User: How can a small helical binder suit a surface that mixes aromatic rings and aliphatic side chains, which favor burial, with lysines and asparagines, which need polar partners? The target is a C-type lectin domain-containing protein from Panagrolaimus.

Target sequence: MKSTTTTVTKYPIYANCTHPFIYFEPTHSCYGNWNFTGPMDWTTGEAYCELYGAHLVSIHSYDKQRFLGAMVNIAHNGFWTGAFSNDGGKSWAWSDRTPWDYNPFYSGYPKLHASACGVVWTDGIADLGCNNKVQTICKKSL

Starting minibinder: GAQEKIEAFLARMRRLLADPNATDEQLSDGIDDIEDFMNDYADYLTDAQSQELMSLHNRLYPAR

Predicted starting complex, target first:
Amino acid sequence: MKSTTTTVTKYPIYANCTHPFIYFEPTHSCYGNWNFTGPMDWTTGEAYCELYGAHLVSIHSYDKQRFLGAMVNIAHNGFWTGAFSNDGGKSWAWSDRTPWDYNPFYSGYPKLHASACGVVWTDGIADLGCNNKVQTICKKSL
Amino acid sequence: GAQEKIEAFLARMRRLLADPNATDEQLSDGIDDIEDFMNDYADYLTDAQSQELMSLHNRLYPAR
Repeated sequence: MKSTTTTVTKYPIYANCTHPFIYFEPTHSCYGNWNFTGPMDWTTGEAYCELYGAHLVSIHSYDKQRFLGAMVNIAHNGFWTGAFSNDGGKSWAWSDRTPWDYNPFYSGYPKLHASACGVVWTDGIADLGCNNKVQTICKKSL
Repeated sequence: GAQEKIEAFLARMRRLLADPNATDEQLSDGIDDIEDFMNDYADYLTDAQSQELMSLHNRLYPAR
């Protein structure tokens, strides 16, 4: 059995990212690009990601925020993240159940819009109504 | 109808984006307007209209 070691050095594992997902080494994850998902409401987008063993993306560091911002700039469009709130924006969670341990919001967000889902921009996320149809980006951790 | 209102709103936002004299306050107001419009019209937007609104929403922020 191949042992997983304590080394953080990883080989190219793009073979482990089944098309349409692409490998991103800094997070050791596969990301599905927006060409496959089309615009969907948040709940449909999360369910779509789950069909592929993935979730809408979560953000736990500035480096990850910057990576997603670069993808926004390339696509000229924002993407749903896994961020949602059941209490009008007072508290937030990630659909992948990872901890809310970093503030990913763009300055001035969240706003009081009765909006409970997070869309990523170049400099962070903004809250938007979850029934809007937005492109998705799925993340599958390896 | 709803489509006429959507196309008029898109035209207004396109003009705002193209306006070299738009102030930061006008751009911020446009961003707020897009959010409100999308929340109000979510059920009526075509996929192409939704994608354009999200693109405008991103592009109205000051240059990075």

Reply: It has to combine packing with polar pairing. The starting binder's helix 2 meets target Tyr109, Lys111 and Asn132, while helix 3 lies across target Pro39, Trp121 and Val134. All structures and effects of sequence changes here are computed predictions, not measurements.

User: Binder Asp43, in helix 2, grazes target Asn131. Which binds more strongly, D43N or the starting design?

Reply: Neither; they look equivalent in the prediction. Asn43 makes no lasting contact, so the charge seems dispensable. The starting sequence remains the working design.

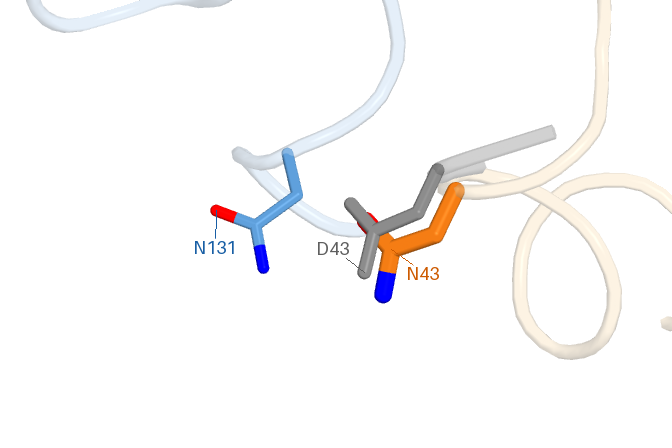
D43N beside target Asn131, with the old side chain gray, the new one orange and the target blue. These views use one predicted model apiece and draw its polar contacts as dashes; the description keeps to bonds found in a majority of the models.

User: Binder Ser50, in helix 3, rests against target Lys133. Which way does S50P move binding?

Reply: Downward: predicted binding deteriorates, and the variant has no reliable placement. Proline lacks a backbone amide hydrogen and probably disturbs the helix.

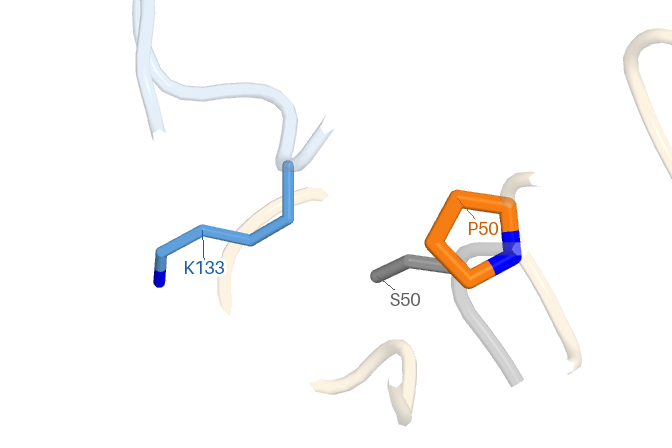
S50P with target Lys133.

User: Binder Asn39, in helix 2, hydrogen-bonds to target Asn132 and the Gly129 backbone. Does N39T enhance affinity?

Reply: No, predicted affinity is diminished, and the binding geometry becomes uncertain. Threonine is polar, but probably too short to reproduce both bonds.

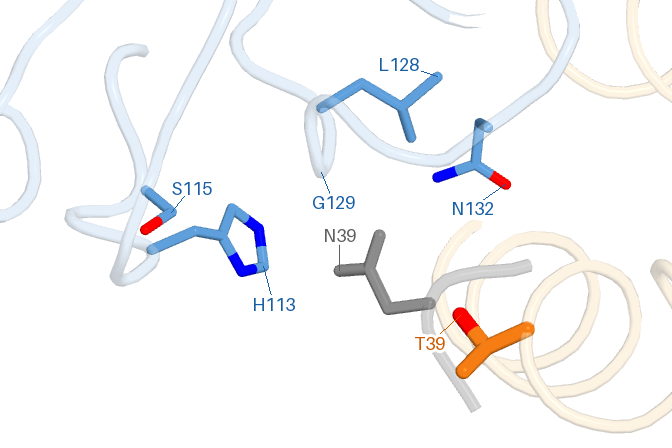
N39T with nearby target residues, including Gly129 and Asn132.

User: Binder Ile31, in helix 2, brushes target Tyr109 and Lys111. Gain, loss or no change from I31L?

Reply: No change is predicted, so Ile31 stays. Leu31 has no persistent contact, though binder Met54 picks up target Gly78. Position 31 looks peripheral.

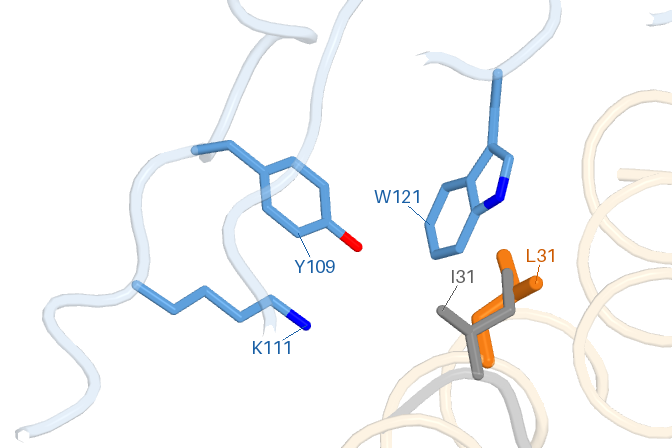
I31L with target Tyr109, Lys111 and Trp121.

User: Binder Pro62, in helix 3, has no consistent target partner. How does P62E change affinity?

Reply: It probably raises it, by the prediction, and joins the working design. Glu62 only skims target Asn73 and His76, but binder Met54, Asn58 and Tyr61 gain packing against target Gly78, His76 and Thr122, respectively. Replacing proline with a helix-friendly residue may seat the helix better.

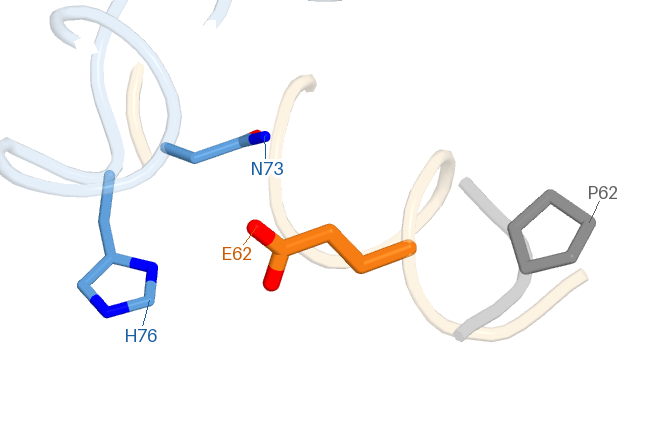
P62E near target Asn73 and His76, with the old binder superimposed on the new pose.

User: Binder Arg64, in the terminal loop, hydrogen-bonds to target Tyr106. Would R64V bind more weakly or more strongly than the working design?

Reply: More weakly, the prediction suggests. Val64 finds no stable contact, and its side chain cannot hydrogen-bond, which likely explains the loss.

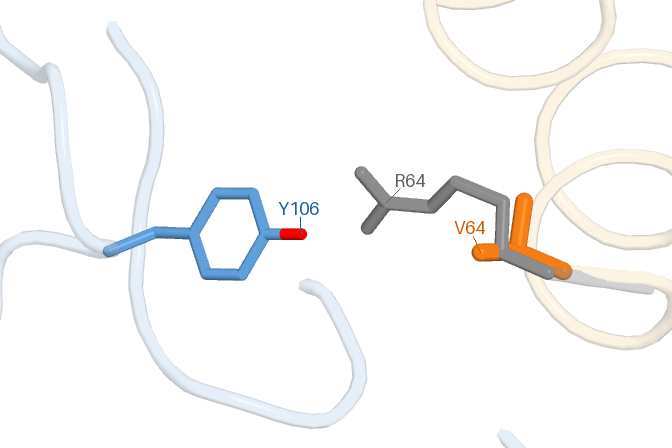
R64V with target Tyr106.

User: Binder Met38, in helix 2, lies against target Asn132. How does M38A rank against the working design?

Reply: The working design is predicted to bind far more strongly. The variant cannot be placed with confidence; alanine may leave a gap where methionine supports the interface.

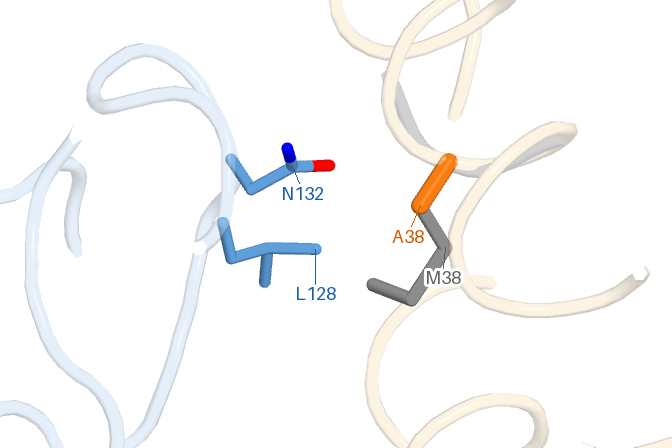
M38A with target Leu128 and Asn132, the variant superimposed on the earlier design's pose.

User: Binder Asp32, in helix 2, forms a salt bridge with target Lys111. In which direction does D32R shift binding?

Reply: Sharply downward, as modelled. Arg32 puts positive charge beside that lysine, and repulsion is the likely cause. Binder Asp36 pairs with the lysine instead, apparently without compensating, while binder Gln51 loses its backbone hydrogen bond to target Asn77.

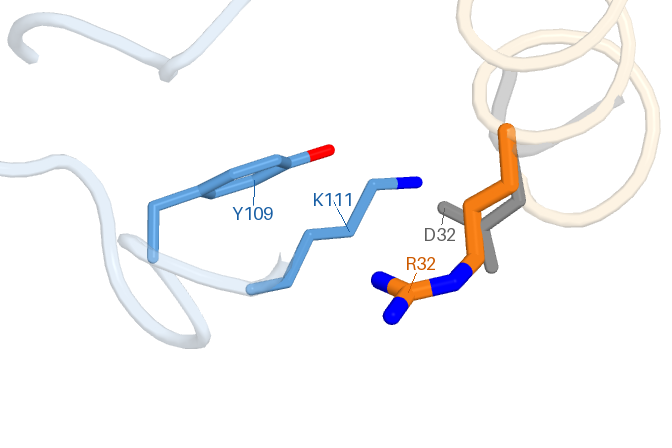
D32R with target Tyr109 and Lys111.

User: Binder Glu62 lightly touches target Asn73 and His76. Does E62D show enhanced affinity?

Reply: No, computed affinity is diminished. Asp62 holds no steady contact, although binder Met38 gains packing against target Leu128. Aspartate's shorter reach and lower helix propensity may both matter, and the latter would also fit proline's poorer showing.

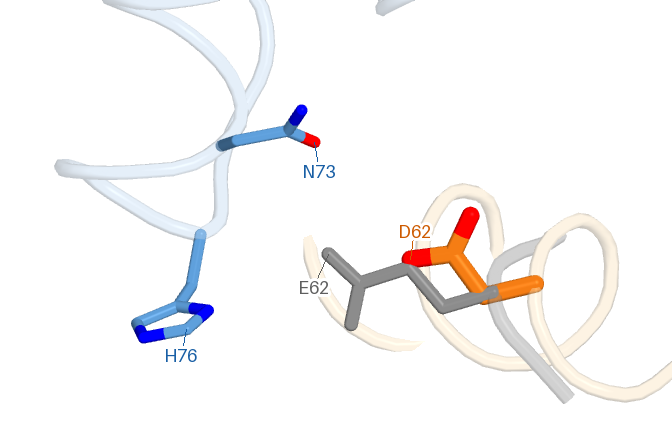
E62D with target Asn73 and His76.

User: Binder Glu35, in helix 2, packs against and hydrogen-bonds to target Tyr109, and pairs with target Lys111. Is E35D a gain, a loss or neither?

Reply: Neither, in the prediction, so Glu35 stays. Asp35 gives up the packing but keeps the hydrogen bond and salt bridge, suggesting that the carboxylate matters more than length.

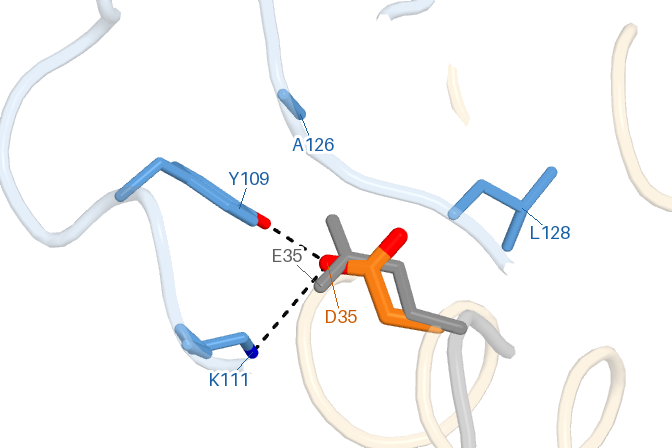
E35D with target Tyr109, Lys111, Ala126 and Leu128.

User: Binder Met54, in helix 3, nestles against target Gly78, Trp121 and Val134. What does M54L do to affinity?

Reply: It is expected to lower it greatly. Leu54 keeps target Trp121 and Val134 but loses Gly78. Binder Asn58 also leaves target His76, while binder Asp43 gains a hydrogen bond to target Asn131. Branched leucine probably fits this patch less well than flexible methionine.

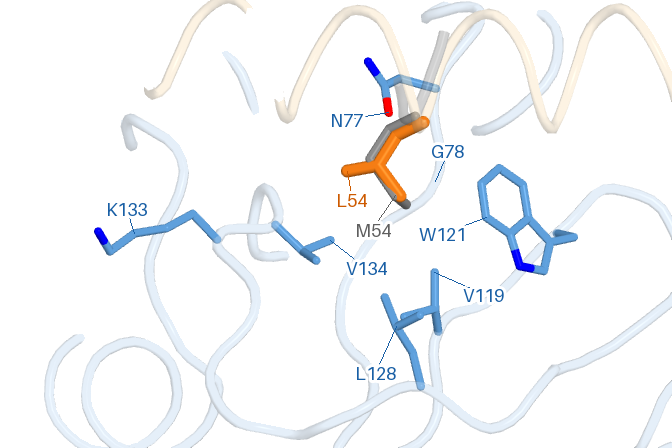
M54L among target residues including Gly78, Trp121 and Val134.

User: Binder Asn39 bonds to target Gly129 and Asn132. Would N39A bind more weakly or more strongly?

Reply: Far more weakly, by the prediction, with no dependable binding geometry. Since threonine also falls short, the amide's two hydrogen bonds probably anchor helix 2.

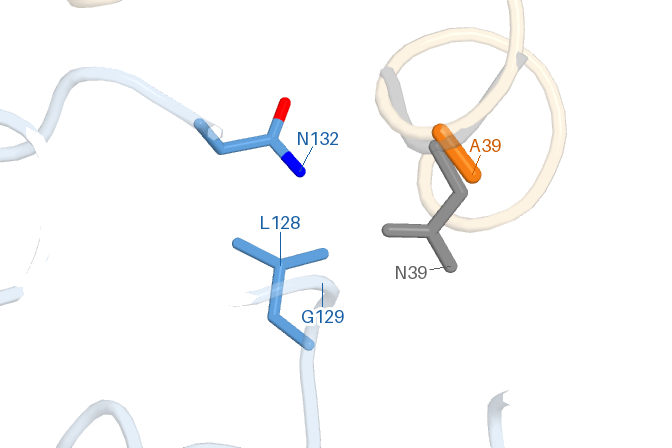
N39A with target Leu128, Gly129 and Asn132.

User: Binder Asp43 just reaches target Asn131. Which binds more strongly, D43E or the working design?

Reply: They are predicted to be equivalent, so Asp43 stays. Glu43, like asparagine here, finds no regular partner, which suggests a tolerant edge position.

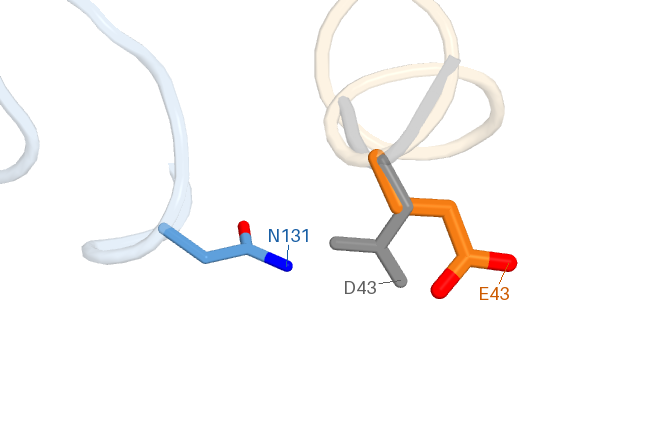
D43E with target Asn131.

User: Binder His57, in helix 3, leans on target Trp121. Which way does binding move with H57R?

Reply: Upward: predicted binding improves greatly, and H57R joins P62E in the working design. Arg57 keeps the tryptophan contact and adds a hydrogen bond to target Tyr109, probably because its length lets it serve both rings. Binder Glu35 gains packing against target Leu128, while binder Gln51 and Tyr61 lose contacts with target Asn77 and Thr122, respectively.

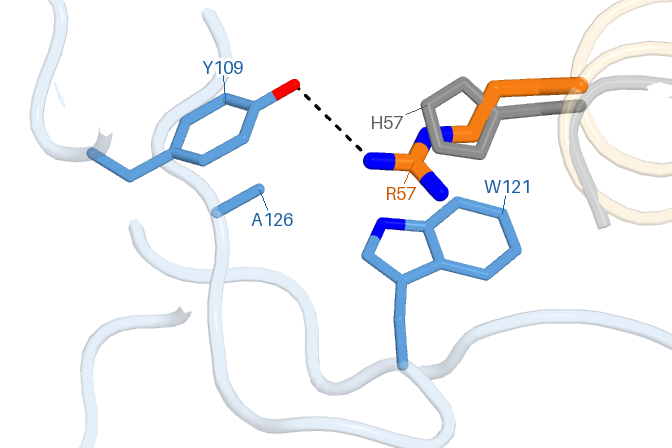
H57R with target Tyr109, Trp121 and Ala126.

User: Binder Asn58, in helix 3, now sits against target Trp121. Does N58Q enhance affinity?

Reply: Yes, modelled affinity is enhanced, and the change is kept. Gln58 packs against target Val72, His76 and Trp121 and hydrogen-bonds to Asn73 and Thr122; the extra methylene likely brings its amide within reach. Binder Arg59 and Glu62 also engage target His76, and binder Tyr61 regains target Thr122.

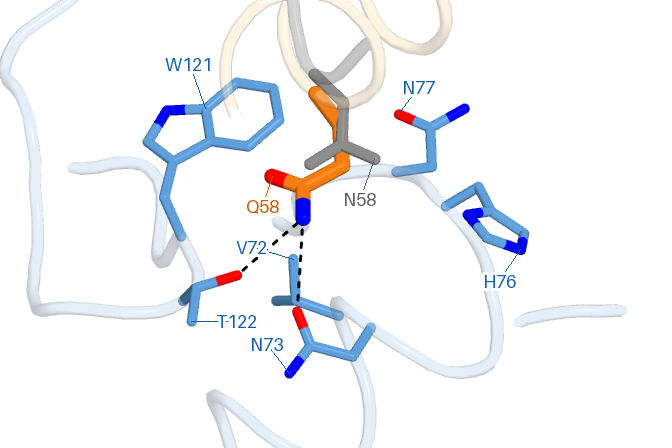
N58Q with target Val72, Asn73, His76, Asn77, Trp121 and Thr122.

User: Binder Asp47, in helix 3, touches target Pro39 and forms a salt bridge with target Lys133. Gain, loss or no change from D47N?

Reply: No change is predicted, so Asp47 stays. Asn47 keeps the proline contact without the salt bridge, which apparently contributes little.

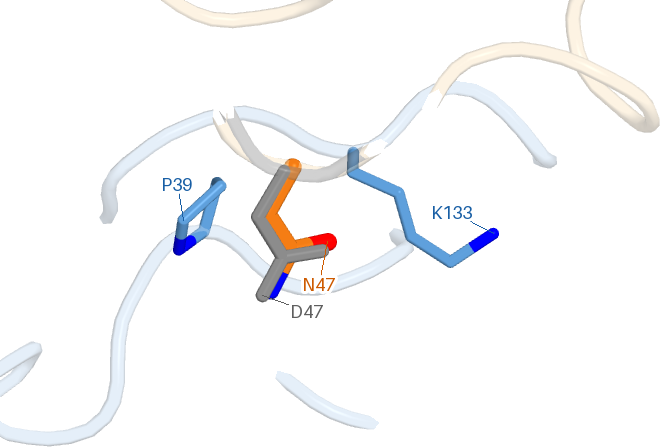
D47N with target Pro39 and Lys133.

User: Which design is best overall, and what does this target want?

Reply: The best is P62E/H57R/N58Q, predicted to bind far more strongly than the start, with a confidently modelled interface.

Final sequence: GAQEKIEAFLARMRRLLADPNATDEQLSDGIDDIEDFMNDYADYLTDAQSQELMSLRQRLYEAR

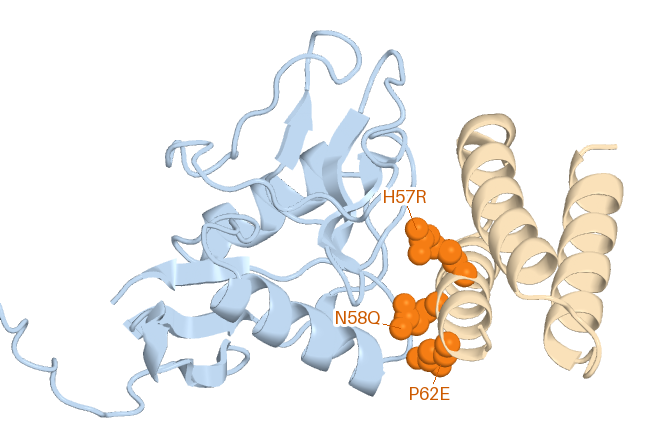
The final complex, with the target pale blue, the binder pale orange and the P62E/H57R/N58Q side chains as orange spheres.

On binder helix 2, the predictions favor acids at 32 and 35 facing target Lys111, methionine at 38 against target Asn132, and asparagine at 39 bonding to target Gly129 and Asn132. On helix 3, they favor methionine at 54, arginine at 57 and glutamine at 58 around target Trp121, the latter two combining packing with hydrogen bonds. They also favor glutamate at 62 and, in the tail, arginine at 64 reaching target Tyr106.

Binder positions 31, 43 and 47 tolerate the conservative changes tried, and 35 accepts either acid. The predictions disfavor proline in helix 3, positive charge at 32, leucine at 54, and shorter side chains at 38, 39, 62 or 64.